Interviewer: The target is an acyl-CoA thioesterase from Acaryochloris thomasi: MLSMCNGCAQATAEVSATWVARSHRIEYLRPAYEGEQLTILTWCAEIRKVRAQRKYRFFRLADQAILATGETDWVFADAQTGRPRAMPTAVVTAFEIMADVTAAETLLLA

The starting design is a 63-residue minibinder: MGLKAYLEYKDKKPKQEAEKTEDLENGAVAHTVTLPPDVESITIYFDDDNGVTFTMYVAPKPQ

Backbone model:
């Protein structure tokens, strides 16, 4: 089970649900070289009734250049049937959302 | 309590955790990893058992 929300694994299991990837993508913008350090920034950008979106930014530490971007769309699904289902309150409230990409990048630079 | 990031090398070796993990505001997390020498790529993932993964391609250091 993926840690889509902080501390929600028990609540997810209690309703016999699981997270299924709907889409998962990475875009490569610049080469990454051996020996370089990367900072990988990740956050939950959005949740809806049955979906959550997580975003990723891969930065070169030395100059803060963006090397790649990532995005995964998740569906909250019944573990037995695989059908999408609504997140219970305990799961919803475990998410912290950062909708603005610029705000996320500002946190890294601060 | 934040997400952890792990590196996996193609042809070896136990998974390695990120060198640094910082919890930021609003649930954002920053991980620091170093790109190793002598590999064409690494696999990065944030949930160690059933998460999706990212491949980062590693170029030789320019000289």
């Amino acid at each position: 089970m993926l840690s889509m929300c902080n501390g929600c694994a028990q609540a997810t299991a209690e309703v016999s649900a699981t997270w299924v990837a709907r889409s998962h993508r990475i875009e490569y913008l610049r080469p990454a070289y051996e020996g370089e350090q990367l900072t990988i920034l990740t956050w939950c950008a959005e949740i809806r009734k049955v979906r959550a979106q997580r975003k990723y930014r891969f930065f070169r530490l030395a100059d803060q250049a963006i090397l790649a971007t990532g995005e995964t769309d998740w569906v909250f699904a019944d573990a037995q049937t695989g059908r999408p289902r609504a997140m219970p309150t305990a799961v919803v409230t475990a998410f912290e959302i950062m909708a603005d990409v610029t705000a996320a990048e500002t946190l890294l630079l601060a | 309590m934040g997400l952890k990031a792990y590196l996996e090398y193609k042809d070896k070796k136990p998974k390695q955790e990120a060198e640094k993990t910082e919890d930021l505001e609003n649930g954002a997390v920053a991980h620091t990893v170093t790109l190793p020498p002598d590999v064409e790529s690494i696999t990065i993932y944030f949930d160690d058992d059933n998460g999706v993964t990212f491949t980062m391609y590693v170029a030789p250091k320019p000289q």

How does it sit?

Designer: Every structure and outcome here is computed, not measured. The binder's third strand pairs with the target's backbone from Gly35 to Thr42. Its fifth strand sets Val52 and Phe54 against a largely aromatic patch, including target His24, Tyr56, Phe58 and Trp74.

Interviewer: Each round mutates the best binder so far, the reference. Where does a variant with tryptophan in place of Ala28, serine in place of both Leu35 and Val52, and phenylalanine in place of Ala59 land?

Designer: Far below the start, in the prediction. Trp28 and Phe59 add contacts, but Ser35 loses leucine's packing against target Ala32, Tyr33 and Leu38, and Ser52 leaves target Trp74. Those hydrophobic losses may outweigh the gains.

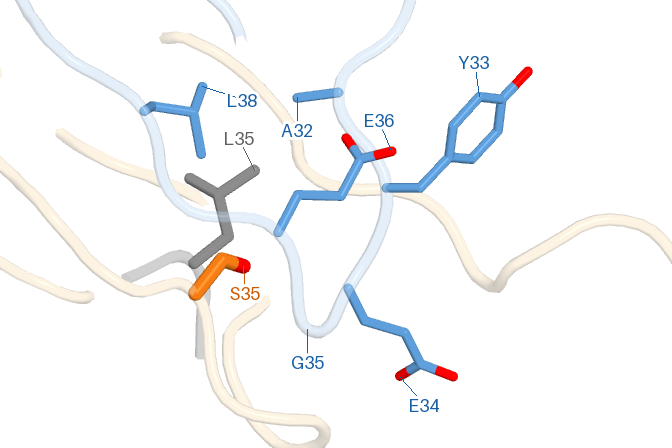
Serine (orange) in place of Leu35 (gray), beside target Ala32, Tyr33 and Leu38 (blue). Only one of the repeated predictions is pictured each time, with dashes for its possible hydrogen bonds; the discussion ignores those that don't recur across predictions.

Interviewer: With leucine in place of Ile44 and tyrosine in place of Phe54, is the binder less sticky?

Designer: Yes, it is predicted to be. Leu44 trades target Ile40 for Phe58, while Tyr54 adds hydrogen bonds to target Glu71 and Thr72. These may not repay the cost of burying a hydroxyl.

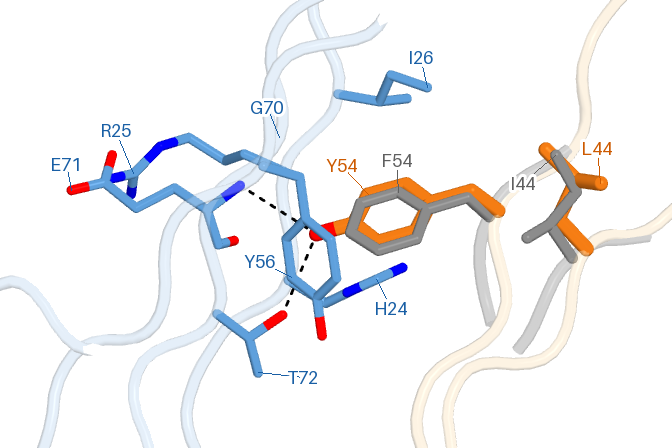
Tyrosine in place of Phe54 and leucine in place of Ile44, with target Tyr56, Glu71 and Thr72.

Interviewer: Arginine in place of both Ala30 and Pro62, phenylalanine in place of His31 and glycine in place of Ala59 would impair recognition. True?

Designer: Not true; predicted recognition improves, and this becomes the reference. On the third strand, Arg30 hydrogen-bonds to the backbone of target Leu107 and Ala110, and Phe31 covers target Ile40. Arg62 forms a salt bridge with target Glu36. Any of these could contribute.

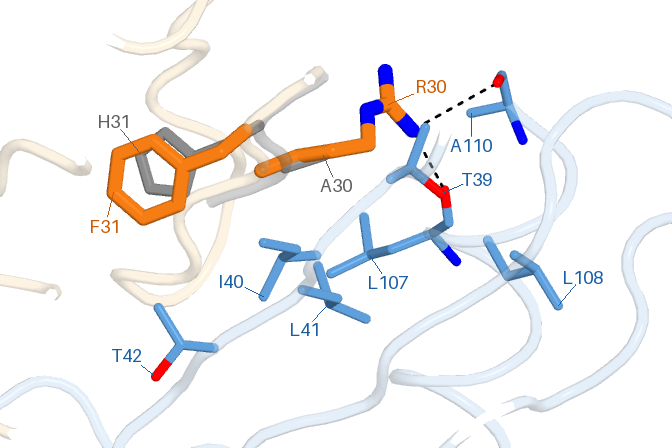
Arginine in place of Ala30 and phenylalanine in place of His31, near target Ile40, Leu107 and Ala110.

Interviewer: Where do glutamate in place of Leu24 and glycine in place of Asp48 leave the design?

Designer: Far below the reference, as modelled. Leu24 rests on target Leu107, whereas neither new residue holds a contact. A charge probably suits that nonpolar spot poorly.

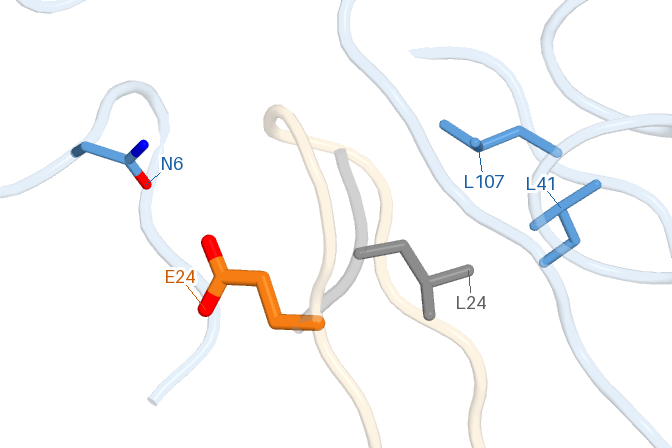
Glutamate in place of Leu24, with target Leu41 and Leu107.

Interviewer: Is it less sticky with isoleucine in place of Tyr9, leucine in place of Thr32, lysine in place of Pro37 and proline in place of Asp48?

Designer: Yes, by prediction. Positions 32 and 37 still meet target Gln37 and Glu34, and Pro48 reaches target Ser3, so the contacts don't explain the drop.

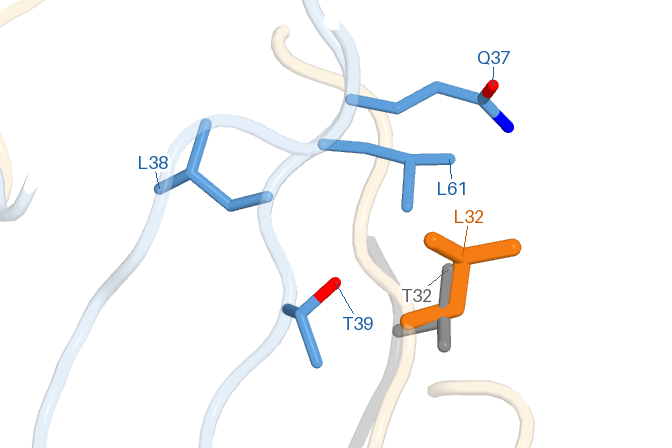
Leucine in place of Thr32, beside target Gln37 and Thr39.

Interviewer: Arginine in place of Gly27 and isoleucine in place of Asn50 would impair recognition. True?

Designer: True, predicted recognition suffers greatly. Gly27's backbone hydrogen bond to target Glu96 disappears, as does Asn50's bond to the backbone of target Trp19. Packing alone seems a poor substitute.

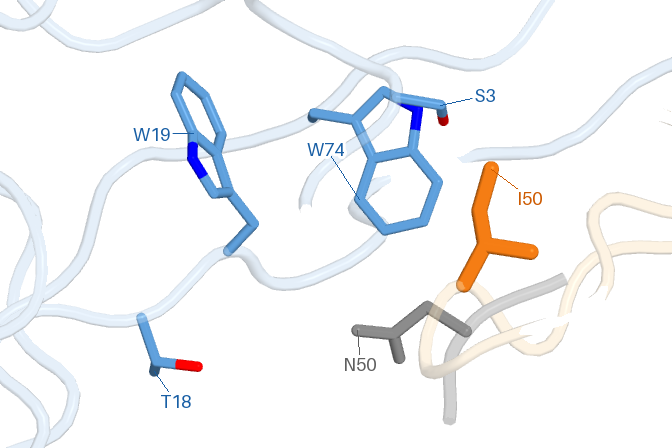
Isoleucine in place of Asn50, near target Trp19 and Trp74.

Interviewer: Where does it land with histidine in place of Leu35, tyrosine in place of both Asp48 and Val58, and tryptophan in place of Tyr57?

Designer: Far lower, in the prediction. Despite new contacts, His35 gives up target Leu38, and binder Gly59 loses its backbone bond to target Glu34. The larger rings may disturb the fit around that target loop.

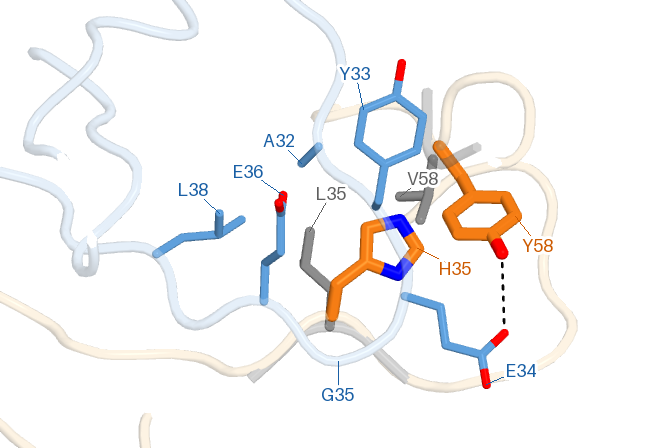
Histidine in place of Leu35 and tyrosine in place of Val58, around target Tyr33 and Glu34.

Interviewer: Does stickiness fall with arginine in place of Met1, aspartate in place of Tyr45, glutamate in place of Gly59 and tyrosine in place of Lys61?

Designer: Yes, the computed fall is large. Glu59 keeps its backbone bonds, but Tyr61 abandons target Glu34. Removing a positive charge and adding a negative one near that glutamate may be unfavorable.

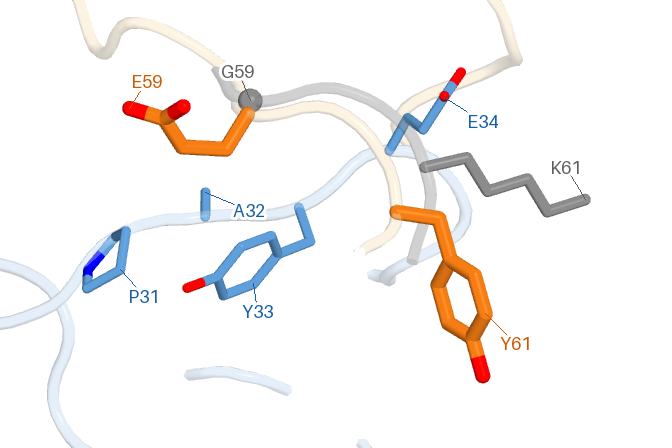
Glutamate in place of Gly59 and tyrosine in place of Lys61, with target Tyr33 and Glu34.

Interviewer: Isoleucine in place of Leu24 and tyrosine in place of Phe54 would impair recognition. True?

Designer: True, and severely, as modelled. Tyr54 again adds hydrogen bonds, while Ile24 loses target Leu107. Isoleucine branches closer to the backbone, so shape may matter, though the tyrosine could share the blame.

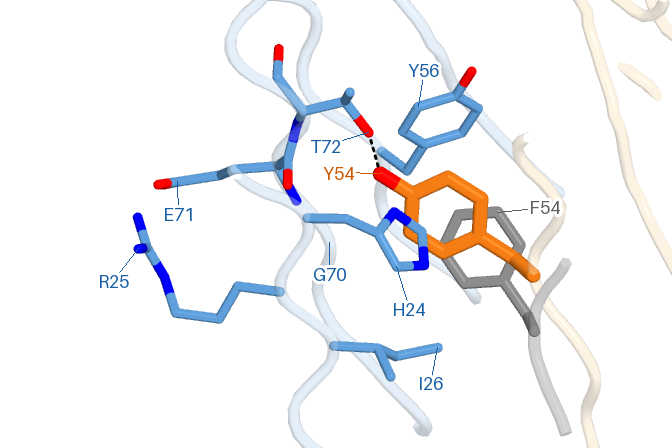
Tyrosine in place of Phe54, among target His24, Tyr56, Glu71 and Thr72.

Interviewer: Where do methionine in place of Lys4 and leucine in place of Val52 put it?

Designer: Far below the reference, by prediction. Met4 lets go of target Leu2, and Leu52 exchanges target Tyr56 for Ala21. Valine may fit the aromatic patch better.

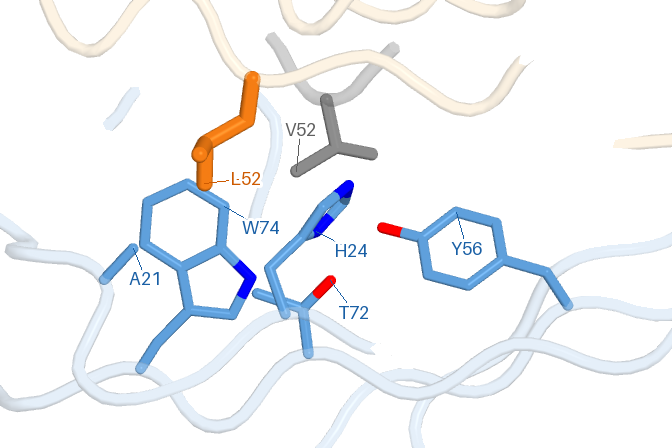
Leucine in place of Val52, with target Ala21, Tyr56 and Trp74.

Interviewer: Is the binder less sticky with serine in place of Gly2 and alanine in place of Phe54?

Designer: Yes, it is expected to be. Ala54 cannot reach target His24 or Ile26, and binder Val52 slips off target His24 and Trp74. Losing the ring probably leaves the patch underfilled.

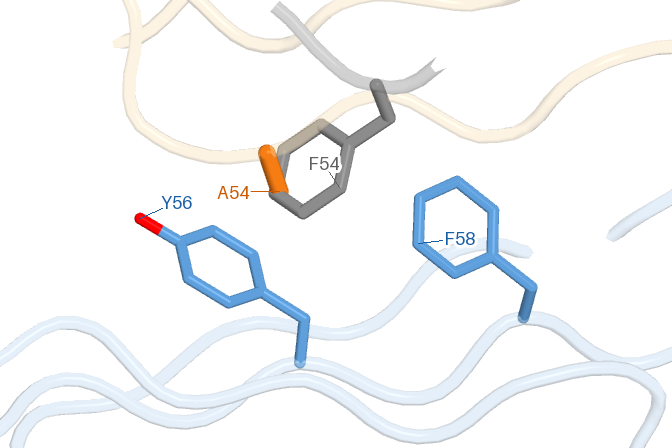
Alanine in place of Phe54, near target Tyr56 and Phe58, with the old binder overlaid on the new pose.

Interviewer: Glutamine in place of Glu25 and lysine in place of Gly27 would impair recognition. True?

Designer: True, the predicted loss is large. Lys27 touches target Met98 but forfeits the backbone bond to target Glu96, as arginine does. That bond may need a conformation that favors glycine.

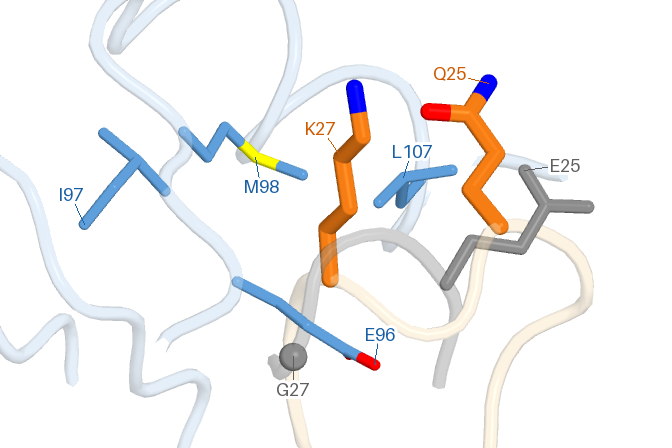
Lysine in place of Gly27 and glutamine in place of Glu25, near target Glu96, Met98 and Leu107.

Interviewer: Where does it land with tyrosine in place of Leu24, glutamine in place of Glu25, methionine in place of Leu35 and glutamate in place of Pro37?

Designer: Far lower, as computed. Tyr24 and Met35 retain their positions' contacts, but Glu37 only grazes target Glu34, perhaps through charge repulsion. Binder Val33 also stops packing against target Leu38.

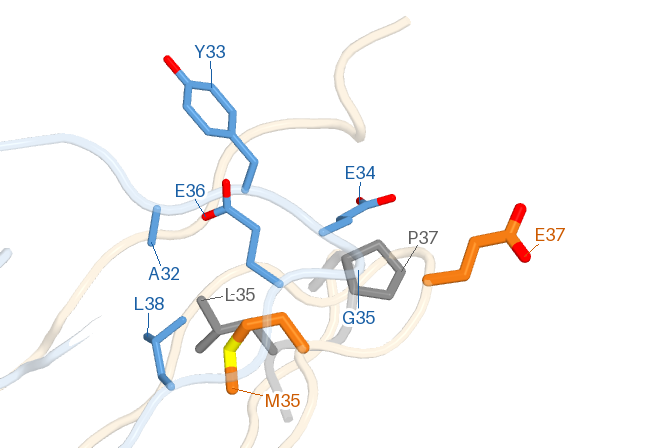
Methionine in place of Leu35 and glutamate in place of Pro37, beside target Glu34 and Leu38.

Interviewer: With lysine in place of Asn26 and proline in place of Thr55, is it less sticky?

Designer: No, predicted stickiness is about equal, so the reference stays. Lys26 still lies against target Met98, and Pro55 keeps the backbone bond to target Tyr28, presumably through its carbonyl, since proline has no amide hydrogen.

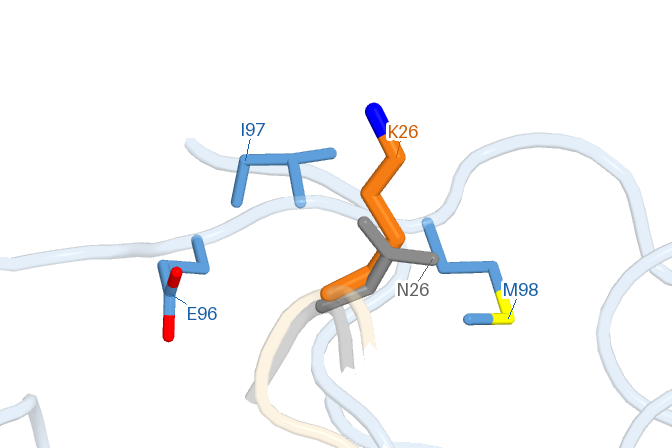
Lysine in place of Asn26, beside target Met98.

Interviewer: Glycine in place of Asn26 and proline in place of Thr55 would impair recognition. True?

Designer: Not true; predicted recognition improves, and both enter the reference. Only position 26 differs from the previous variant, so glycine beats lysine here. It scarcely brushes target Met98, so the benefit may come from a more relaxed binder loop.

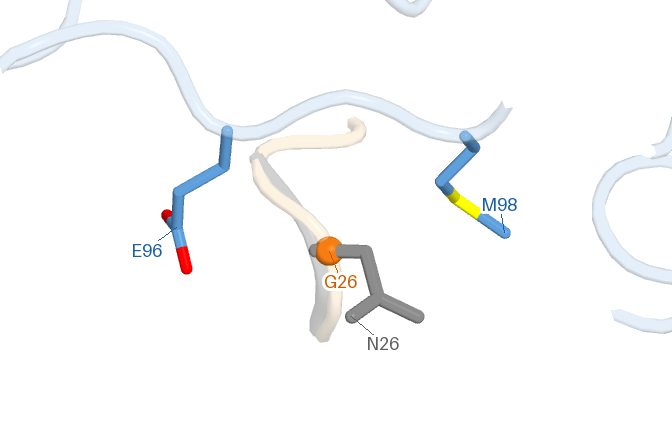
Glycine in place of Asn26, near target Glu96 and Met98.

Interviewer: Where do glutamine in place of Val29 and tyrosine in place of Arg62 leave it?

Designer: On par in the prediction, so neither is kept. Gln29 preserves the backbone pairing with target Thr42. Tyr62 loses target Tyr33 but removes a like charge near target Arg60, which may even out.

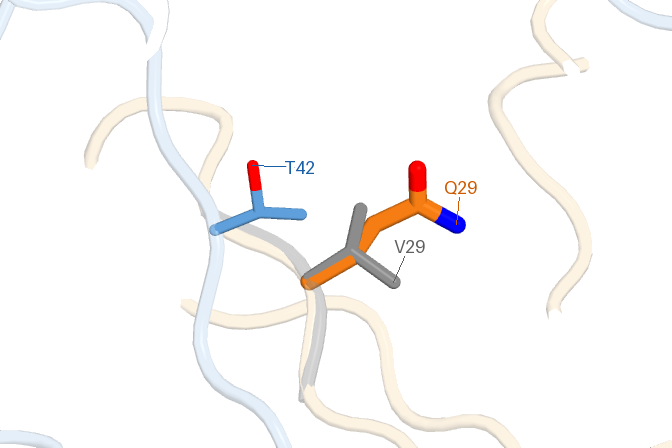
Glutamine in place of Val29, opposite target Thr42.

Interviewer: Is it less sticky with arginine in place of Glu25 and tyrosine in place of Phe31?

Designer: Yes, as modelled. They still meet target Leu107 and Ile40, respectively. Binder Asn50 loses target Trp74, but the contacts offer no clear cause.

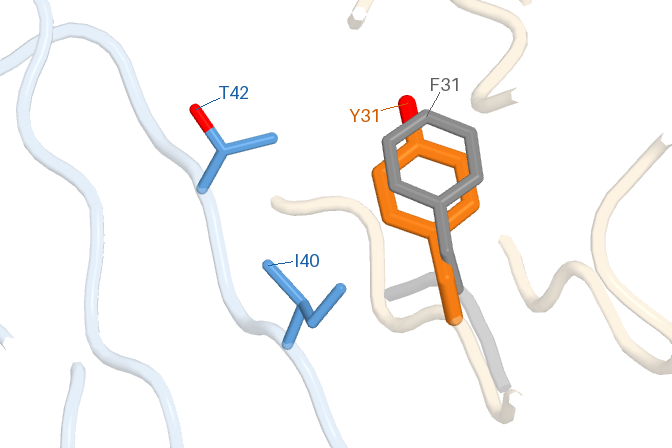
Tyrosine in place of Phe31, beside target Ile40 and Thr42.

Interviewer: Valine in place of both Glu19 and Ile42, glutamate in place of Ala28 and tyrosine in place of Phe31 would impair recognition. True?

Designer: True, predicted recognition drops sharply. Val42 falls short of target Ile40, Glu28 puts a charge against target Leu41, and binder Gly27 loses its bond to target Glu96. Each is a plausible cost.

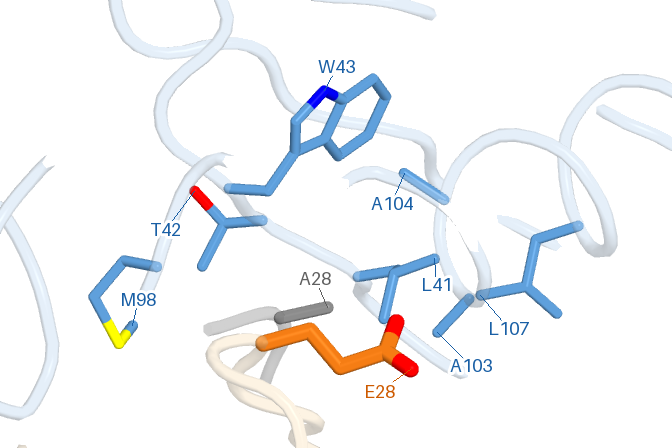
Glutamate in place of Ala28, near target Leu41, Trp43 and Met98.

Interviewer: Which design is best overall?

Designer: The one from round fifteen, predicted to be far better than the start, with a confidently modelled interface. It carries Gly26, Arg30, Phe31, Pro55, Gly59 and Arg62: MGLKAYLEYKDKKPKQEAEKTEDLEGGAVRFTVTLPPDVESITIYFDDDNGVTFPMYVGPKRQ

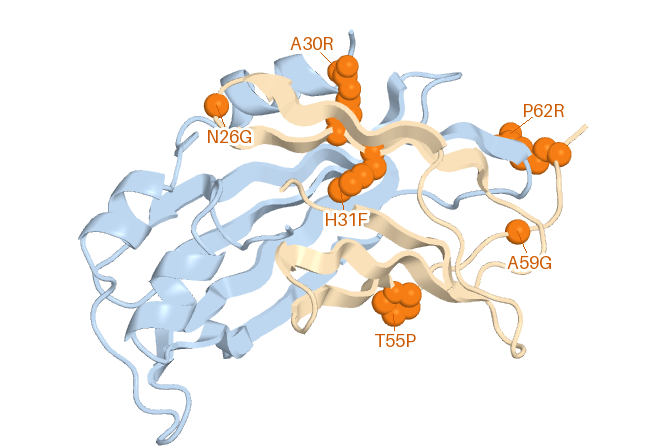
The final complex, with the target pale blue, the binder pale orange and side chains that differ from the start as orange spheres.

Interviewer: What does this target want from a binder?

Designer: The predictions favor backbone pairing along binder positions 29 to 35, backed by nonpolar side chains: Phe31 and Ile42 on target Ile40, and Val33 and Leu35 on target Leu38. They favor compact Val52 and aromatic Phe54 in the patch around target Tyr56, Leu24 and the long hydrogen-bond donor Arg30 by target Leu107, and glycines at binder positions 26 and 27.

Because mutations come in groups, the warnings are tentative. In the binder, the predictions disfavor long side chains at 27, tyrosine at 31 or 54, shrinking the hydrophobic anchors, and acidic residues facing target leucines or target Glu34.